Q: The target is an HTH tetR-type domain-containing protein: MSSSVQRKRIRKDPAARRAEIVTTAAAVALAEGLECVTLRRIGEELAVRPGLISHYFPSAEELVAEAFGHAATAELDRLLPDAGGVAGEPEPDTATAGTAADGATPFGAAPSETAAGPLVRLRRFLGRTTGEEYDAISRLWINARHLSRYRPLLRERVARQEAAWRGRLEELIRDGVAADEFRTADPLGAAVQILVVLDGLGVHVNTVTPARPAAVLRMAHSTAERELGLPAGALDHPEPAEPSPS

The starting minibinder is: SSVLHELLPLLVEARAALRRARRDVADADGDGDDGDRARARLREARGEYQYLLTLFDAIIDLFDLYGPYLPPGSRAVRLTREAGREFREFLAS

Predicted structure:
Amino acid sequence: MSSSVQRKRIRKDPAARRAEIVTTAAAVALAEGLECVTLRRIGEELAVRPGLISHYFPSAEELVAEAFGHAATAELDRLLPDAGGVAGEPEPDTATAGTAADGATPFGAAPSETAAGPLVRLRRFLGRTTGEEYDAISRLWINARHLSRYRPLLRERVARQEAAWRGRLEELIRDGVAADEFRTADPLGAAVQILVVLDGLGVHVNTVTPARPAAVLRMAHSTAERELGLPAGALDHPEPAEPSPS
Amino acid sequence: SSVLHELLPLLVEARAALRRARRDVADADGDGDDGDRARARLREARGEYQYLLTLFDAIIDLFDLYGPYLPPGSRAVRLTREAGREFREFLAS
Repeated sequence: MSSSVQRKRIRKDPAARRAEIVTTAAAVALAEGLECVTLRRIGEELAVRPGLISHYFPSAEELVAEAFGHAATAELDRLLPDAGGVAGEPEPDTATAGTAADGATPFGAAPSETAAGPLVRLRRFLGRTTGEEYDAISRLWINARHLSRYRPLLRERVARQEAAWRGRLEELIRDGVAADEFRTADPLGAAVQILVVLDGLGVHVNTVTPARPAAVLRMAHSTAERELGLPAGALDHPEPAEPSPS
Repeated sequence: SSVLHELLPLLVEARAALRRARRDVADADGDGDDGDRARARLREARGEYQYLLTLFDAIIDLFDLYGPYLPPGSRAVRLTREAGREFREFLAS
């Protein structure tokens, strides 16, 4: 009688289930395109009925908007980490505890790498966003802007992500002006021009294109150099060029 | 100057190169090596022109998208509008 059976099944926390759905949808969006993000497709990926997905996301439009936002935020944080995360580390414990003699790591991690100034951070950003490894995120932005013509929730999320990317870059530029590394009276305008050039250069990621003209290959760098009062070449990657390994 | 003012001269030259390549194909003697080279140059010139045209259009569209977040009358907004008018005049010519 008591094998009755009050076998309560442990269910995932609703917030954890929602996050799993969004993370899966973001991965599908990056790999296959936002058009592939549907309630049925994500249900297949998670081995659940689409009805479970629709409980958290009543429409594909909402799921697509969340997937885009998740993917774009993750890429922004990877490409242009918040300066506070790098400069605001309040704990020197790893640098001072038990390390080698006084000359080994006097400041902990190499300060130029972990607390890099605005110029070095911008140079790294441009190096990462003008290479072939940026193609997936370029496709994501192109798809999102196109679909936003028809999908109001996605349009609102696109605007929010554009503001986040613009704000992060504007902050870097203002920090560079304060540090006397950049010179501009219009940090917002400079950020917009740099991002517009980066987005424009990605427009051909889905097409067969001829070799790019030489002036176009450096256009993001030369635009930033000009807008920020830097000498030509200042934003070229300073590390030795890795030979194309294969 | 804005990035569009740097792009417009490239676009003008690409269209001129395309027009020259079209004439060279029309004037080429048959299917010889000269004709093959003329057709190859035409394919390249067409591709370069289309690439720059698409890039210019994309940049204008992106500036229109970002425009509400720029201060009214900012230099970037003004220069973009000027380049957009020059682009439309270029297309009409």

A: All structures and effects described here come from a structural model, so they are likely but unverified predictions.

Q: The first trial makes F63Y in the binder's second helix, where F63 rests on the target's V192, Q193 and V196. What happens?

A: The variant is expected to be a stronger binder and becomes the reference, the best design so far. Y63 still packs against Q193 and V196, and its hydroxyl probably helps by adding a hydrogen bond to Q193.

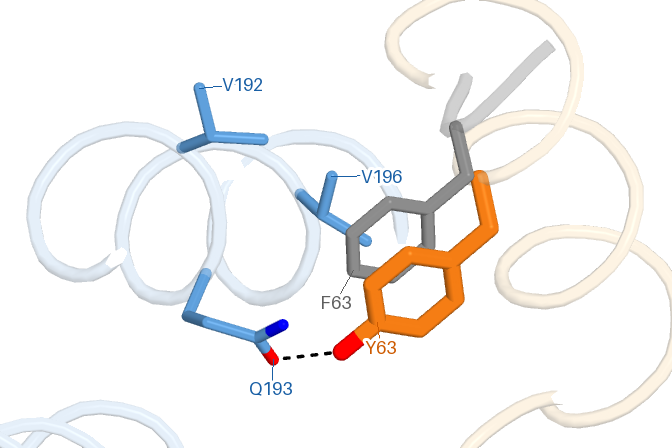
F63Y, with the old side chain in gray, the new one in orange and target residues V192, Q193 and V196 in blue. Each close-up shows one of several predicted models, with close polar atoms joined by dashes; a bond that most other predictions lack is treated as absent in the text.

Q: In the same helix, Y51 lies against the target's H204, R212 and V216, with a backbone hydrogen bond to H204. What does Y51N do?

A: We expect a weaker binder, so the reference stays. N51 keeps the H204 contacts but loses R212 and V216, apparently being too short to span the patch.

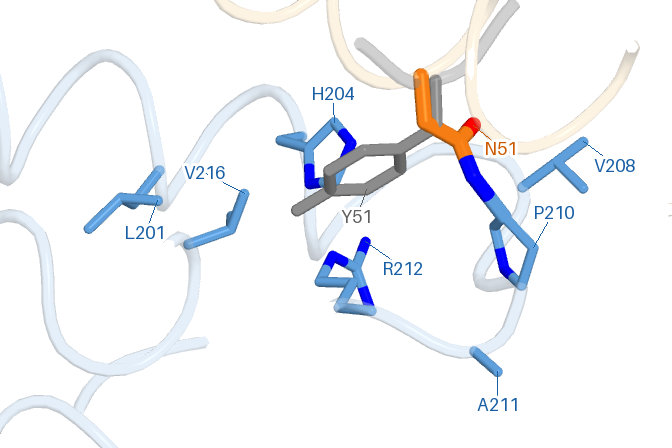
Y51N among target residues including H204, R212 and V216.

Q: And Y51L, putting leucine against those same residues?

A: That is expected to be a much weaker binder and is dropped. The model cannot place it reliably on the target. Hydrophobicity alone seems a poor substitute for tyrosine's long, flat side chain.

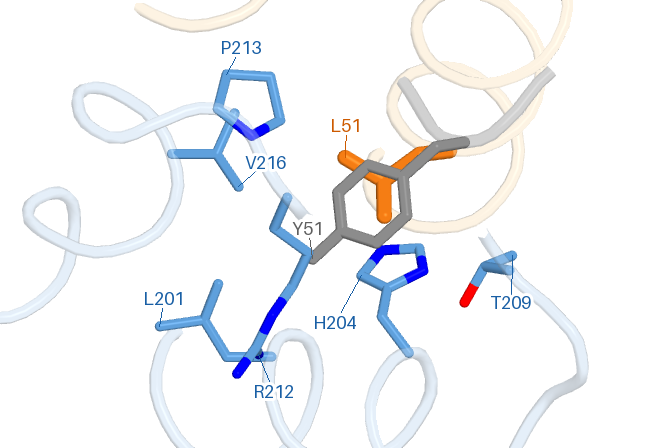
Y51L with the target's H204, T209, R212 and V216.

Q: Next is E48A/L70Y. E48, in the second helix, has no steady partner, while L70, in the following loop, touches the target's V192.

A: Predicted binding is about the same, and neither mutation is kept. A48 grazes the target's P213, and Y70 hydrogen-bonds to Q193. At the target's E227, binder S2 gains a hydrogen bond while binder R75 loses a salt bridge, so gains and losses may cancel.

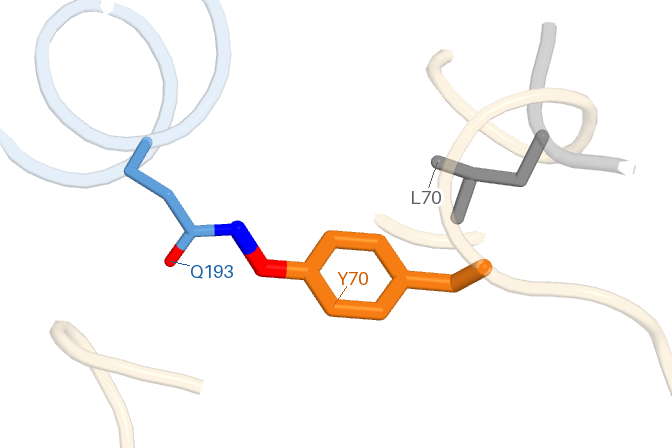
L70Y near the target's Q193, with the old binder laid onto the new pose.

Q: L62, in the second helix, sits on the target's V196 and D199. How does L62F fare?

A: It is expected to be a stronger binder and takes over as the reference. F62 holds those contacts and extends to the target's R145 and G200. Glycine has no side chain, which probably leaves room for the broad ring to lie against the target helix.

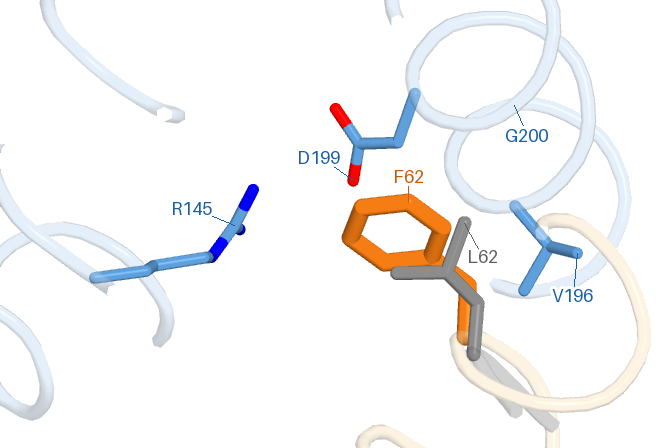
L62F with target residues R145, V196, D199 and G200.

Q: What about I59F/P71R? I59, a helical turn before F62, touches the target's V196, and loop residue P71 makes no steady contact.

A: The pair is expected to give a stronger binder, and both carry forward. F59 settles on the target's V197, G200, L201 and M219, a nonpolar surface suited to a large ring. R71 meets the target's acidic D186, and binder Y69 gains a hydrogen bond to target R166. Either mutation could be responsible.

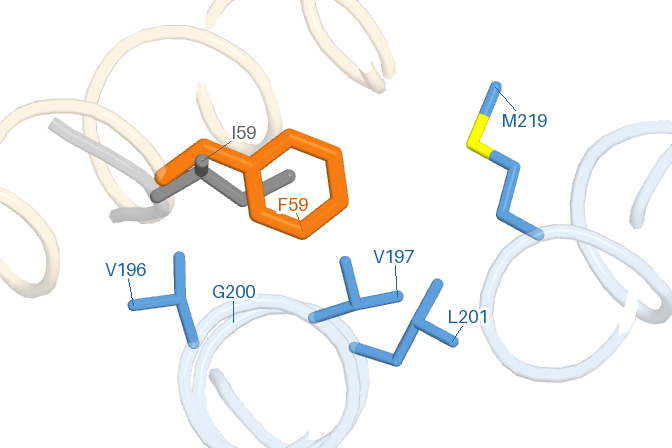
I59F with the target's V196, V197, G200, L201 and M219.

Q: Binder A58 packs against the target's V203. Does A58S matter?

A: Little change in binding is expected, and the reference keeps alanine. S58 also rests on V203, and its hydroxyl finds no hydrogen-bond partner on the target.

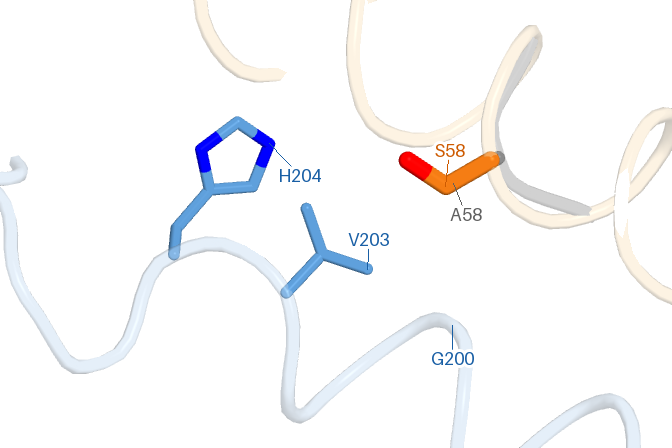
A58S beside target residues G200, V203 and H204.

Q: Now Y66F/T80V. Y66, in the second helix, contacts the target's V192, L195 and V196 and hydrogen-bonds to D199. T80, in the third helix, has no steady contact.

A: A stronger binder is expected, making this the reference. F66 packs against the target's E162, L195 and V196, while V80 stays off the interface. The D199 hydrogen bond appears dispensable, perhaps because a plain ring suits this largely nonpolar spot, but T80V may also contribute.

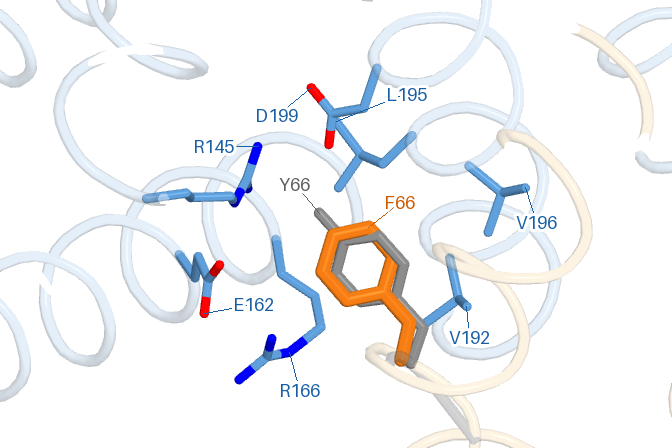
Y66F among target residues including E162, L195, V196 and D199.

Q: With F66 now on the target's E162, L195 and V196, what comes of F66N?

A: This one is expected to be a weaker binder, so F66 stays. N66 touches the target's V192 and V196 but misses E162 and L195. A small polar amide probably covers the hydrophobic surface less well than a ring.

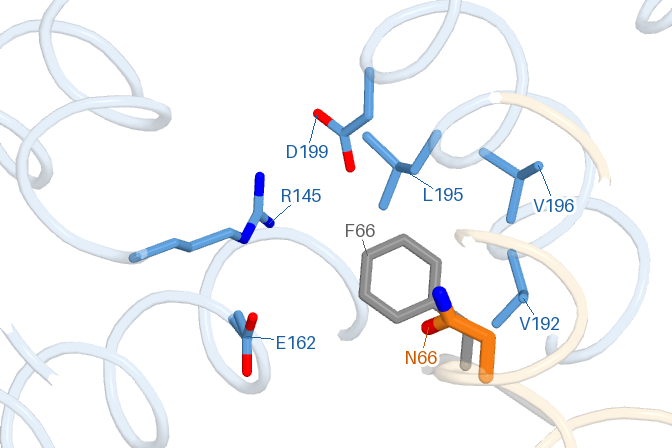
F66N with the target's E162, V192, L195 and V196.

Q: Next door, binder L65 only brushes the target's R145 and E162. How does L65Y compare?

A: It should bind about as well as the reference and is not adopted. Y65 packs against both residues and hydrogen-bonds to E162. The added contacts do not explain the flat result.

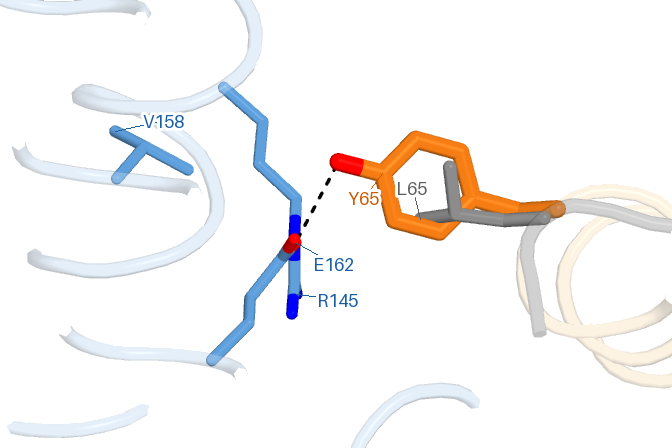
L65Y near target residues R145, V158 and E162.

Q: Consider E6F/E48Q/F66I. E6, in the first helix, packs on the target's M219, hydrogen-bonds to S222 and forms a salt bridge with R226. E48 skims the target's P210 and P213, and F66 lies on E162, L195 and V196.

A: Together they are expected to make a much weaker binder, and none is kept. No dependable bound arrangement emerges. Phenylalanine cannot reproduce glutamate's polar bonds, and isoleucine removes the ring at 66. Either loss could matter, though the three mutations cannot be separated.

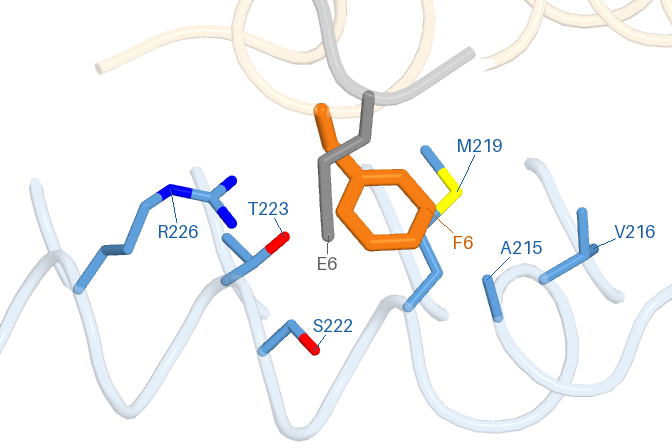
E6F among target residues including M219, S222 and R226.

Q: What of L11I/E48T/A58S? L11, in the first helix, has no steady contact, E48 grazes the target's P210 and P213, and A58 rests on V203.

A: The combination is expected to be a stronger binder and becomes the reference. I11 remains off the interface, T48 just reaches the target's P210, and S58 now hydrogen-bonds to H204. That bond may help, but A58S alone made little difference in an earlier reference, so no single mutation gets the credit.

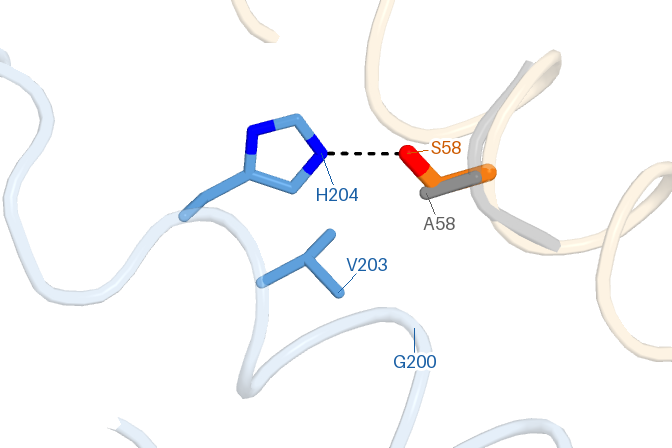
A58S with the target's G200, V203 and H204.

Q: Then T48L/Y63L. T48 lightly touches the target's P210, while Y63 hydrogen-bonds to Q193 and packs against V196.

A: Expect a much weaker binder, leaving the reference in place. L48 meets the target's P213, but L63 loses the Q193 bond and hardly reaches V196. The binder shifts, with its F59 leaving target L201 and its V3 leaving M219. Losing Y63 as an anchor is a plausible cause, although T48L may share in it.

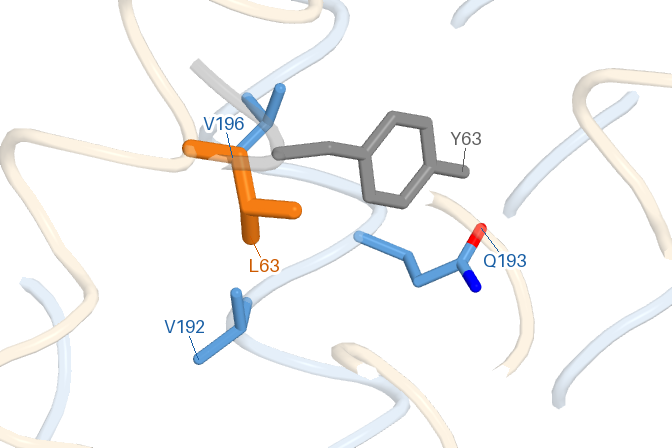
Y63L beside target residues V192, Q193 and V196.

Q: L10, in the first helix, makes only glancing contact with the target's A215, V216 and M219. What does L10G do?

A: It is expected to be a much weaker binder and is discarded. The model finds no convincing placement. Such light contacts hardly explain this, but glycine may destabilize the helix or remove packing that supports the binder's fold.

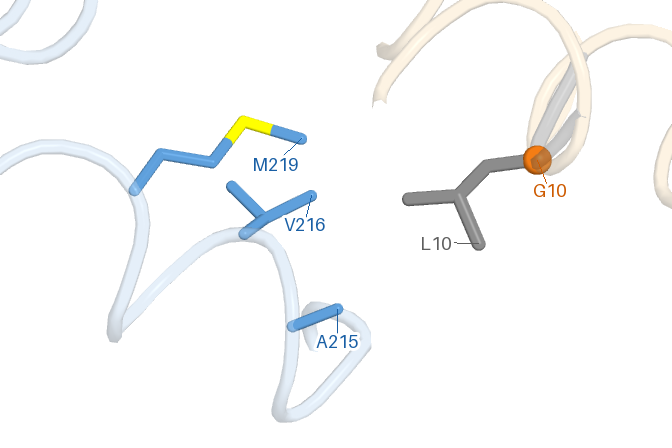
L10G near the target's A215, V216 and M219, with the variant laid onto the earlier design's pose.

Q: How about Y51H/Y63F? Y51 lies on the target's H204, T209, R212 and V216, and Y63 bonds to Q193 and packs on V196.

A: The expectation is a weaker binder, so both tyrosines stay. H51 hydrogen-bonds to the target's R212 but loses V216, and F63 keeps V196 without the Q193 bond. Both losses echo earlier trials, and either could account for the drop.

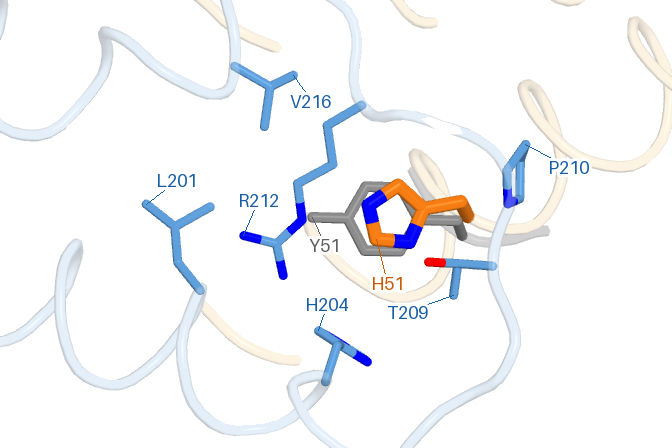
Y51H among target residues including H204, T209, R212 and V216.

Q: And V3F/G47A? V3, in the first helix, nestles against the target's V197 and M219, while G47, in the second, grazes P210.

A: This variant is expected to be a much weaker binder and is set aside. F3 loses M219 and only skims the target's Q193, V196 and V197. A47 packs on P210, and binder R71 loses target D186. The ring may be too bulky for valine's niche, though G47A is not tested separately.

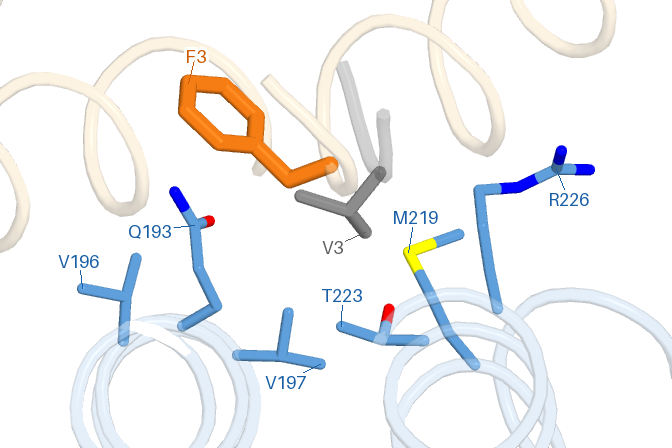
V3F among target residues including Q193, V196, V197 and M219.

Q: Which design is best overall?

A: The one carrying L11I/E48T/A58S/I59F/L62F/Y63F's reverse at 63, that is F63Y, along with Y66F/P71R/T80V. It is expected to be a much stronger binder than the start, and its interface is modelled with confidence.

Its sequence is: SSVLHELLPLIVEARAALRRARRDVADADGDGDDGDRARARLREARGTYQYLLTLFDSFIDFYDLFGPYLRPGSRAVRLVREAGREFREFLAS

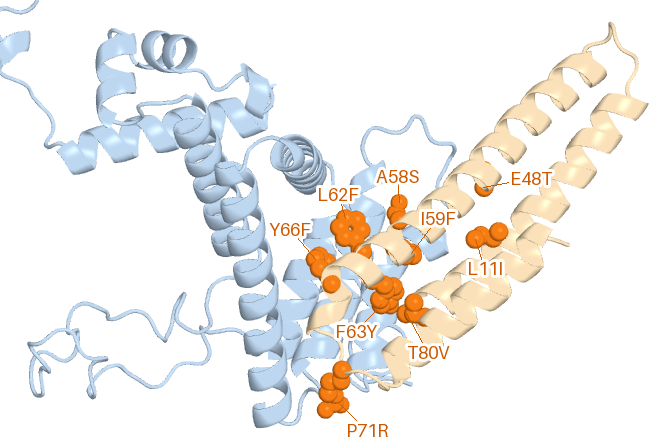
The final complex, with the target in pale blue, the binder in pale orange and side chains that differ from the start as orange spheres.

Q: What does this target want from a binder?

A: The predictions favor aromatic side chains along the binder's second helix. Phenylalanines at 59, 62 and 66 cover the target's largely nonpolar stretch from V192 to V203, with F59 also reaching M219. Tyrosine at 63 adds a hydrogen bond to the target's Q193, and tyrosine at 51 spans H204, R212 and V216.

In the binder's first helix, compact V3 and L7 pack against the target's M219, and leucine at 10 is worth keeping despite its light contact. Polar links surround this core, from binder E6 to target S222 and R226, S58 to H204, Y69 to R166 and R71 to D186, though their individual worth is uncertain.

The predictions argue against smaller side chains at 51, asparagine at 66 and glycine at 10. Less certainly, since they came with other mutations, they disfavor leucine at 63 and phenylalanine at 3 or 6. An extra hydrogen bond, as at 65 or 70, need not improve predicted binding.